Designing a nanobody against an HPt domain-containing protein

The target, an HPt domain-containing protein from Bacteroidia, or possibly one domain of it: MEKENYPLDLGYLDDVAGGDIEFKKELVKIFLQQVPVFIENMKKFQVEKDLENLAKEAHTAKSSVLIFGMEETGANLKKIQLLAEENQTQQIPMLLEKSIRDMEEIILPLQHFMES

The starting binder, a nanobody of 122 residues: EVQLVESGGGLVQPGGSLRLSCAASGFPFDDYAMSWVRQAPGKGLEWIGRILPAGITKYNPSLESLVTISRDNSKNTLYLQMNSLRAEDTATYYCARETGPEDGGRAEPEYWGQGTTVTVSS

Structure prediction before any mutation:
């Protein structure tokens, strides 16, 4: 039995959009385009041990996921950023795997939102 | 410790253009949504627009064709470009840091600068 729905918390998105459903959909569309790029880049930078770019990408991804209420994912991405900046890489693989899973899991719920 | 300092105000003729700047310090600028708000003499506050950390903007519909908000996260600076200025655009212009996603889902100005005054007159 698989759960396909990440529980959406769109309260902040609602507030920044001020009730503008088309603006909310625009933000969701942009995020859905960004997620695969975040994942691909962070995996690449981790494999290459490019910690400077990993930290930058984790920071950008953090800002994006927080708009969609992904607080735990945001905290994990912040930890990745800080660990990469301090050149302390031991925990990064675990944090990155969880962050990627979270971002992959929110795709279908947001696509459903786009169709409503 | 949070500091927001607006600059670039002054006297401009009708039809002119002006770019305002807001220097931010004391917080991680690139983590926060930022906004511009103005207050004409004797009037209430009027929201101009906001810009999210990633650069996406939302404007007051009545001002959307006249203004552009941008940010340079490497310089911790927020910008407001205004074009085709009219006498009614005379106001004190404020930048503000908005509450974040963890503040109960609200997005509203929390910390304010001192303002910079724009006067549009012949």
């Amino acid at each position: 039995m698989e759960k396909e729905n990440y529980p959406l918390d769109l309260g902040y998105l609602d507030d920044v959009a001020g009730g503008d459903i088309e603006f909310k959909k625009e933000l969701v569309k942009i995020f859905l385009q960004q997620v695969p790029v975040f994942i691909e880049n962070m995996k690449k930078f981790q494999v290459e041990k490019d910690l400077e770019n990993l930290a930058k990408e984790a920071h950008t991804a953090k800002s994006s996921v927080l708009i969609f209420g992904m607080e735990e994912t945001g905290a994990n991405l912040k930890k990745i950023q800080l660990l990469a900046e301090e050149n302390q890489t031991q925990q990064i693989p675990m944090l990155l795997e969880k962050s990627i899973r979270d971002m992959e899991e929110i795709i279908l719920p947001l696509q459903h939102f786009m169709e409503s | 410790e949070v500091q927001l300092v607006e600059s670039g105000g002054g006297l401009v003729q009708p039809g002119g253009s002006l770019r305002l700047s807001c220097a931010a310090s004391g917080f991680p600028f690139d983590d926060y949504a930022m906004s511009w708000v103005r207050q004409a003499p004797g009037k209430g506050l009027e929201w101009i627009g906001r810009i999210l950390p990633a650069g996406i903007t939302k404007y007051n519909p009545s001002l959307e064709s006249l203004v552009t908000i941008s940010r340079d996260n490497s310089k911790n600076t927020l910008y407001l470009q205004m074009n085709s200025l009219r006498a009614e655009d005379t106001a004190t212009y404020y930048c503000a840091r908005e509450t974040g996603p963890e503040d109960g889902g609200r997005a509203e100005p929390e910390y304010w600068g001192q303002g910079t005054t724009v006067t549009v007159s012949s």

The site is largely helical. The binder's first recognition loop, CDR1, faces target H59 and K62. CDR2 covers a hydrophobic patch of target V16, F23, L27 and I30, bordered by D20, and CDR3 lies against target Y12, D15, V16 and L66. Numbering is sequential along each chain, not by an antibody scheme. All structures and binding outcomes here are computed predictions, not measurements. Each variant is made from and compared with the parent, the best design so far.

The first variant changes D to Q at position 31 and A to L at position 107. Predicted binding deteriorates sharply. In the parent, binder D31 forms a salt bridge with target K62, while binder A107 rests against target Y12, D15 and V16 and hydrogen-bonds to D15 through its backbone. Glutamine lacks the charge and leucine needs more room, but the variant has no reliable pose to show which matters.

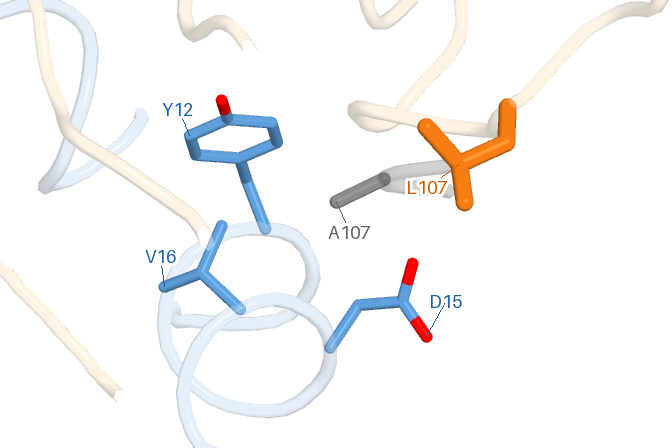
A to L at position 107, overlaid on the parent's pose, with the old side chain gray, the new one orange and target Y12, D15 and V16 blue. Only one of the repeated predictions is pictured each time, with dashes for its possible hydrogen bonds; a bond that most other predictions lack is treated as absent in the text.

With P to G at position 101 and A to V at position 107, predicted affinity falls far below the parent's. Binder P101 normally touches target Y12 and L66, and the variant cannot be placed with confidence. Glycine may remove that packing and loosen CDR3, while branched valine may crowd alanine's spot.

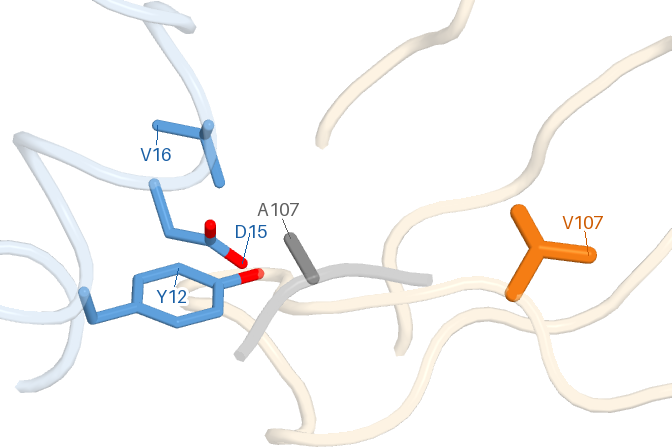
A to V at position 107, overlaid on the parent's pose beside target Y12, D15 and V16.

The predicted effect of D to P at position 31 with R to G at position 106 is strongly negative. Proline cannot keep the salt bridge to target K62, and it restricts the backbone. Binder R106 only grazes target Y12 and D15, though it could support its own loop. No dependable pose emerges, so these explanations are inferences.

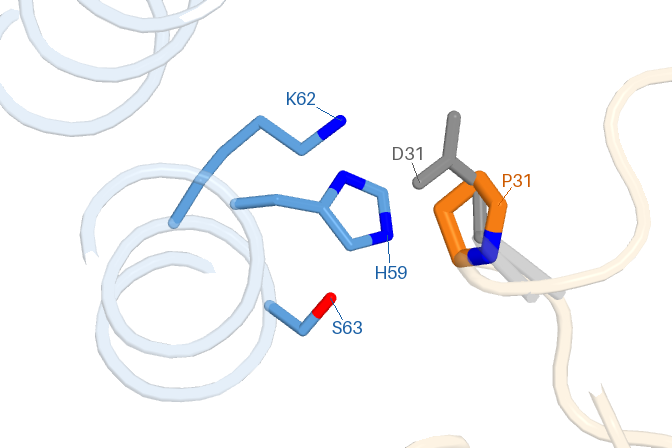
D to P at position 31, overlaid on the parent's pose near target H59, K62 and S63.

For L to Y at position 52, I to Q at position 56, G to I at position 105 and R to Y at position 106, the model predicts severely impaired binding. The parent's L52 and I56 together cover the target's hydrophobic patch, which more polar replacements probably suit less well. The CDR3 mutations put bulky, uncharged groups where contact was faint. The new pose is uncertain.

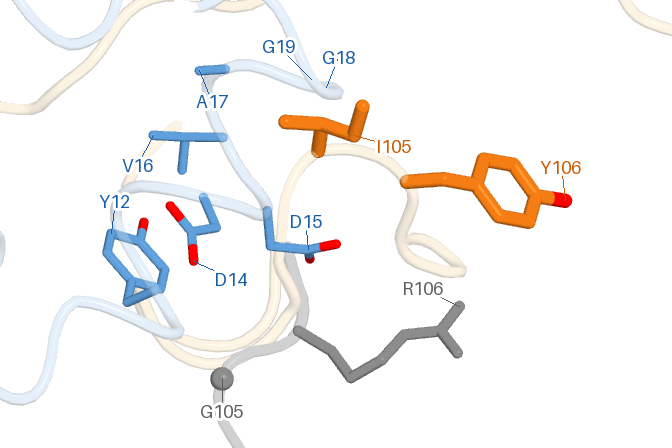
R to Y at position 106 and G to I at position 105, overlaid on the parent's pose near target Y12, D14 and D15.

The variant with R to Q at position 50, P to A at position 101, R to G at position 106 and A to R at position 107 shows much poorer predicted binding. Its placement is unresolved. In the parent, binder R50 lies against target V16 and hydrogen-bonds to its backbone. The shorter glutamine may not reach, and arginine may not fit where alanine sat.

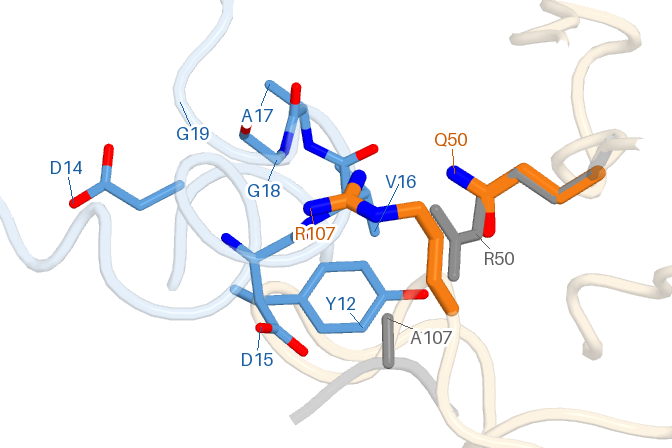
A to R at position 107 and R to Q at position 50, overlaid on the parent's pose near target Y12, D15 and V16.

After R to S at position 50 and A to L at position 107, modelled binding deteriorates greatly. Again there is no trustworthy pose. Both binder positions normally touch target V16, so shrinking one and enlarging the other may spoil the fit around it. The starting design remains the parent.

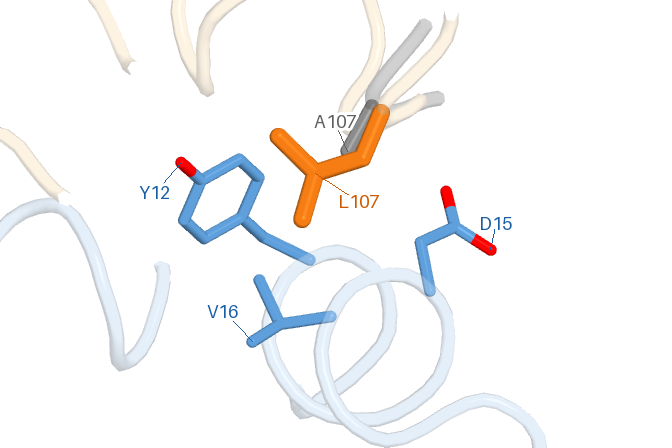
A to L at position 107, with target Y12, D15 and V16.

With A to L at position 33 and K to H at position 58, predicted affinity improves over the parent. In CDR1, binder A33 scarcely reaches target Y12, whereas L33 packs against both Y12 and V16, plausibly filling a gap. Binder H58 trades lysine's salt bridge with target D20 for a hydrogen bond and sits against target A17, D20 and F23. Elsewhere, binder T99 gains a backbone hydrogen bond to target Y12, and binder L52 loses contact with target V16. Both mutations carry forward, their contributions unseparated.

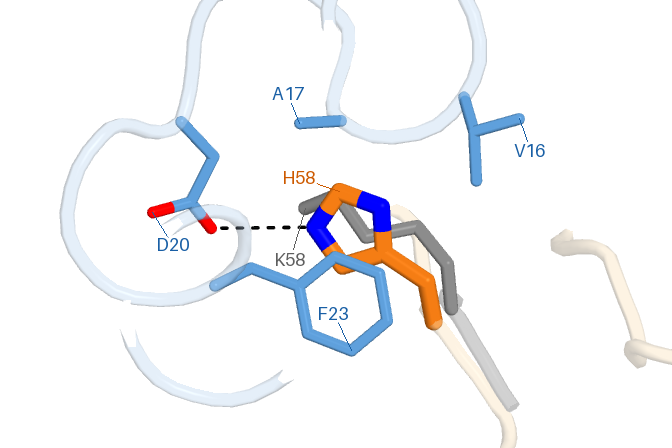
K to H at position 58, with target V16, A17, D20 and F23.

The computed effect of D to Y at position 31 with R to E at position 106 is strongly negative. Tyrosine removes the charge paired with target K62. Binder R106 touches target D15 in this parent, so glutamate there may be repelled. The variant's pose is too uncertain to confirm either idea.

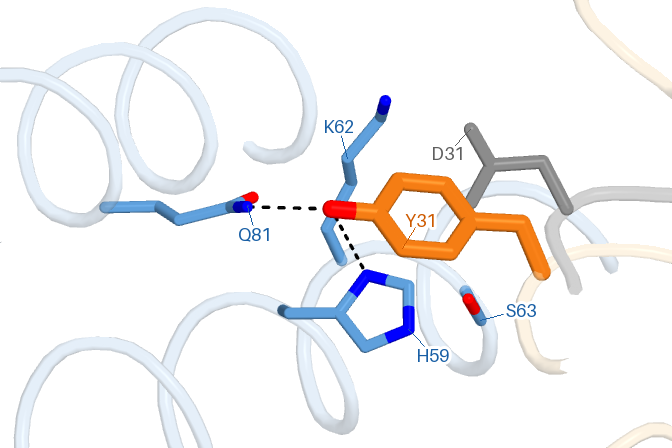
D to Y at position 31, with target H59, K62, S63 and Q81.

For L to A at position 33, A to L at position 54, H to K at position 58 and E to D at position 110, the model predicts essentially unaltered binding. The reversions restore the salt bridge to target D20 but give up the packing of binder L33, and binder T99 loses its hydrogen bond. Meanwhile binder L54 reaches target T60, S63 and S64, where alanine made no lasting contact. This may offset the losses, since position 110 stays off the target. The parent is kept.

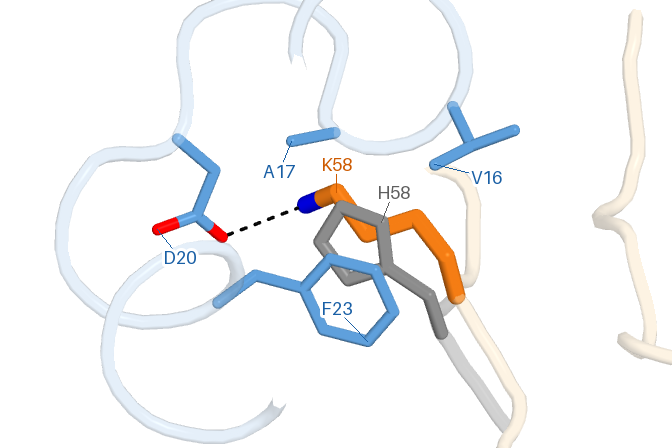
H to K at position 58, with target V16, A17, D20 and F23.

The variant with H to F at position 58, T to S at position 99, E to Y at position 102 and A to V at position 107 shows far poorer predicted binding. It has no convincing pose. Phenylalanine cannot make histidine's hydrogen bond to target D20, tyrosine adds bulk where binder E102 meets target L66, and position 107 again grows. Any of these could contribute.

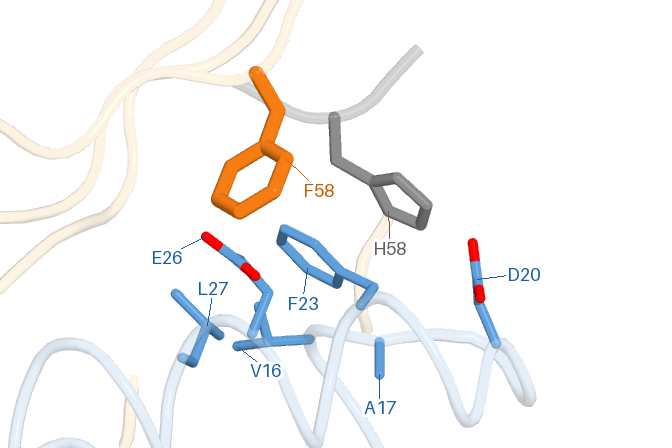
H to F at position 58, with target A17, D20 and F23 among its neighbours.

After L to M at position 52 and E to D at position 102, predicted binding deteriorates steeply. Yet binder M52 still touches target L27 and adds I67, while binder D102 stays against target L66. The contacts do not explain the loss, and an added contact need not mean a better design.

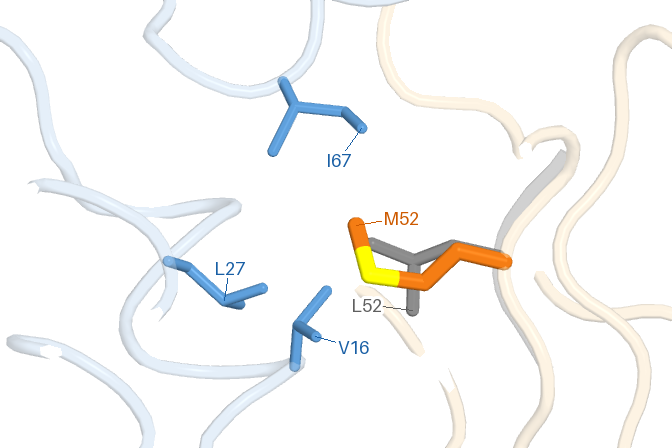
L to M at position 52, with target V16, L27 and I67.

With L to H at position 52 and T to R at position 99, expected affinity is greatly diminished. Both positions keep their contacts, with target L27 and Y12 respectively, but the interface shifts elsewhere. Binder D31 loses its salt bridge to target K62, binder H58 hydrogen-bonds to the backbone of target V16 instead of to D20, and binder I56 picks up target E26. The lost polar pairings may account for the decline.

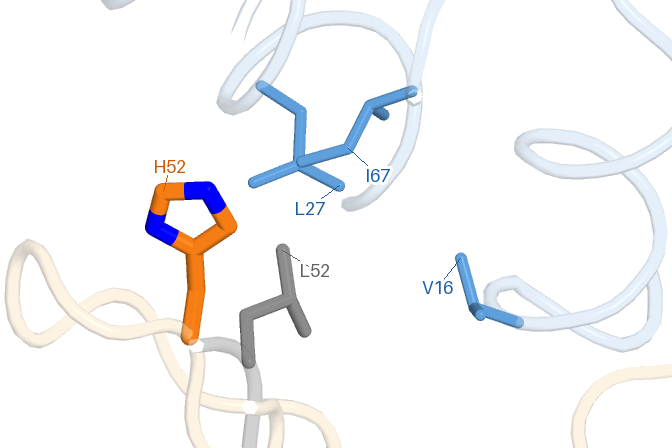
L to H at position 52, with target V16, L27 and I67.

The predicted effect of T to L at position 57 with A to N at position 107 is heavily negative. The variant cannot be reliably positioned. Binder T57 only brushes target F23, so suspicion falls on enlarging the closely packed binder A107, although that mutation is not tested alone.

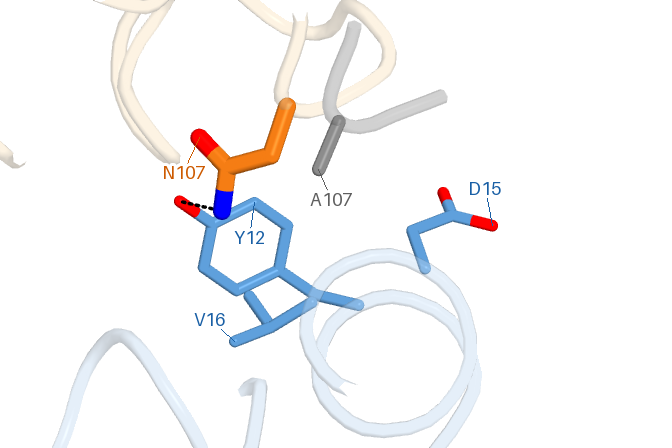
A to N at position 107, with target Y12, D15 and V16.

For P to Q at position 53 and A to L at position 54, the model predicts improved binding. Neither original CDR2 residue holds a steady contact. Now binder Q53 rests on target S63 and binder L54 on target T60, so the longer side chains appear to widen the interface without costing existing contacts. Both mutations enter the parent.

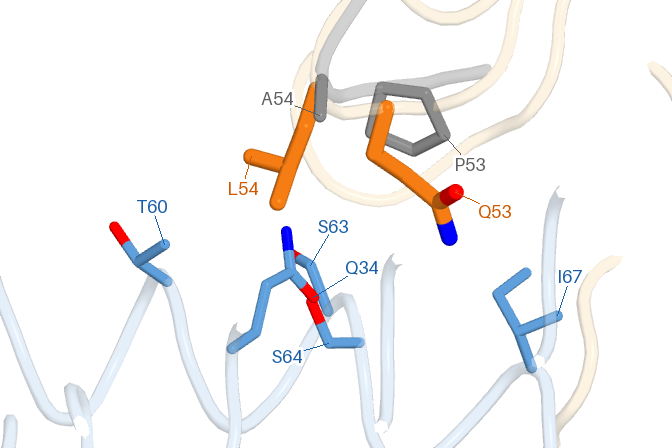
A to L at position 54 and P to Q at position 53, near target T60, S63 and S64.

The variant with D to L at position 30 and Q to L at position 53 shows much poorer computed binding. Binder L30 still touches target H59 but cannot make aspartate's hydrogen bond. Binder L53 keeps target S63 and adds I67, while binder L54 comes away from target T60. Extra hydrophobic surface seems a poor exchange on this polar side of the site.

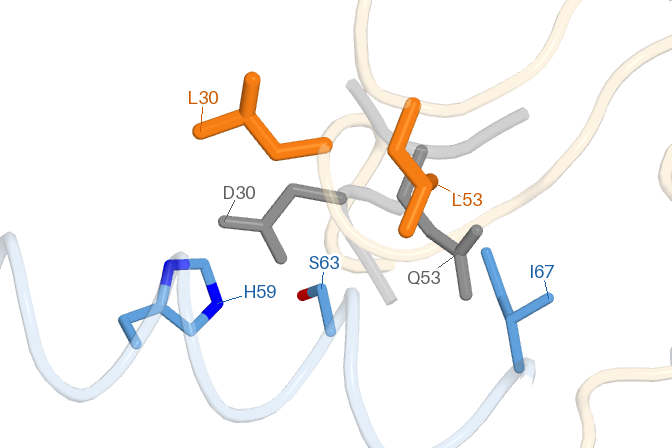
Q to L at position 53 and D to L at position 30, with target H59, S63 and I67.

After L to I at positions 52 and 54, I to L at position 56 and T to E at position 99, modelled binding deteriorates badly. No clear pose remains. The CDR2 swaps preserve size and hydrophobicity but move the side chains' branch points, so shape may matter against target F23, L27, I30 and T60. The new charge near target Y12 is another possible cause.

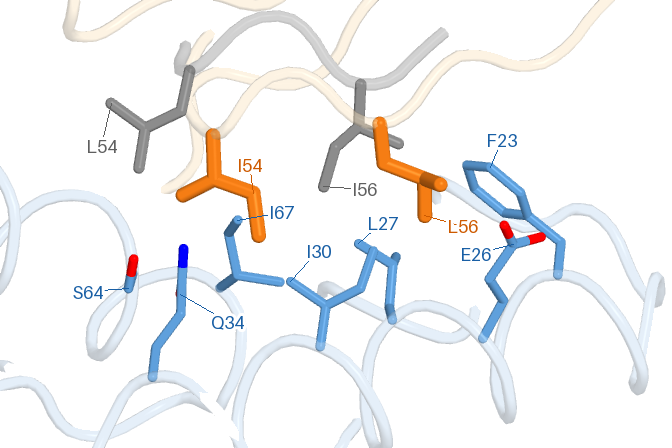
I to L at position 56 and L to I at position 54, near target F23, L27, I30 and S64.

With T to S at position 99, G to P at position 100, D to N at position 103 and E to D at position 110, predicted affinity rises above the parent's. The contacts change too little to explain it. Binder S99 keeps the backbone hydrogen bond to target Y12, which binder P100 only skims, as glycine did, and binder D110 stays clear of the target. Proline may stiffen CDR3, and the neutral N103 may sit more comfortably beside target E71, which it just reaches. All four mutations carry forward.

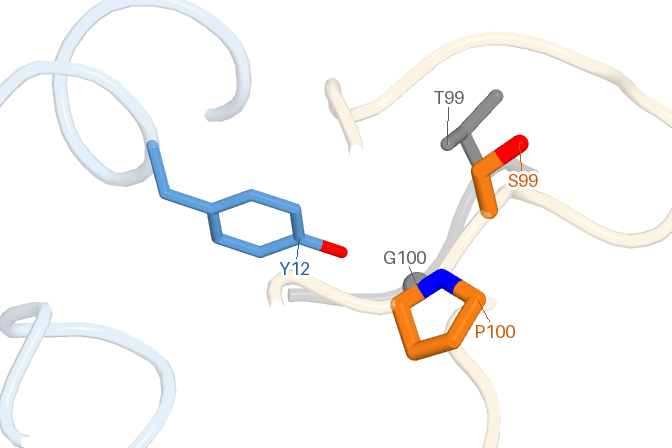
T to S at position 99 and G to P at position 100, with target Y12.

The predicted effect of D to S at position 31 with G to A at position 104 is negative. In this parent, binder D31 hydrogen-bonds to target H59 as well as pairing with K62, whereas serine hardly reaches either. Position 104 loses only a glancing contact with target E71, making position 31 the likelier cause. Neither mutation is kept.

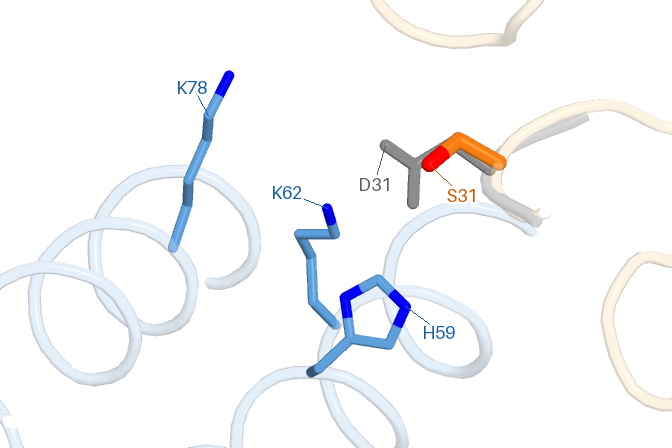
D to S at position 31, with target H59, K62 and K78.

The best design overall is therefore the standing parent: EVQLVESGGGLVQPGGSLRLSCAASGFPFDDYLMSWVRQAPGKGLEWIGRILQLGITHYNPSLESLVTISRDNSKNTLYLQMNSLRAEDTATYYCARESPPENGGRAEPDYWGQGTTVTVSS

It differs from the start by L33, Q53, L54, H58, S99, P100, N103 and D110. It is predicted to bind far better than the starting nanobody, and its interface is modelled with confidence.

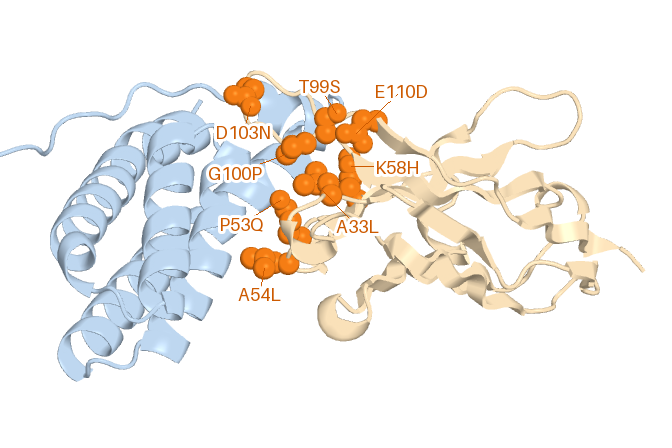
The final complex, with the target pale blue, the binder pale orange and side chains that differ from the start as orange spheres.

For this target, the predictions favor closely fitted hydrophobic packing bordered by polar pairings. Binder L33, P101 and a small A107 gather around target Y12, with L33 and A107 also meeting V16, and P101 joining binder E102 against target L66. Aliphatic L52 and I56 on the binder cover target F23, L27 and I30, while the longer side chains of binder Q53 and L54 reach target S63 and T60.

The favored polar partners are an aspartate at binder position 31 for target H59 and K62, arginine at 50 for the backbone of target V16, a hydrogen-bond donor at 58 for target D20, and arginine at 106, which in the final design forms a salt bridge with target D15. The binder's backbone at 99 and 107 bonds to target Y12 and D15 respectively.

The predictions disfavor variants that enlarge binder A107, remove the charge at 31, shorten R50, replace L52, I56, P101, E102 or R106, or put leucines at 30 and 53. Because every variant combines mutations, these are inferences from groups of changes, best supported where the same pattern recurs, as at positions 31, 52 and 107.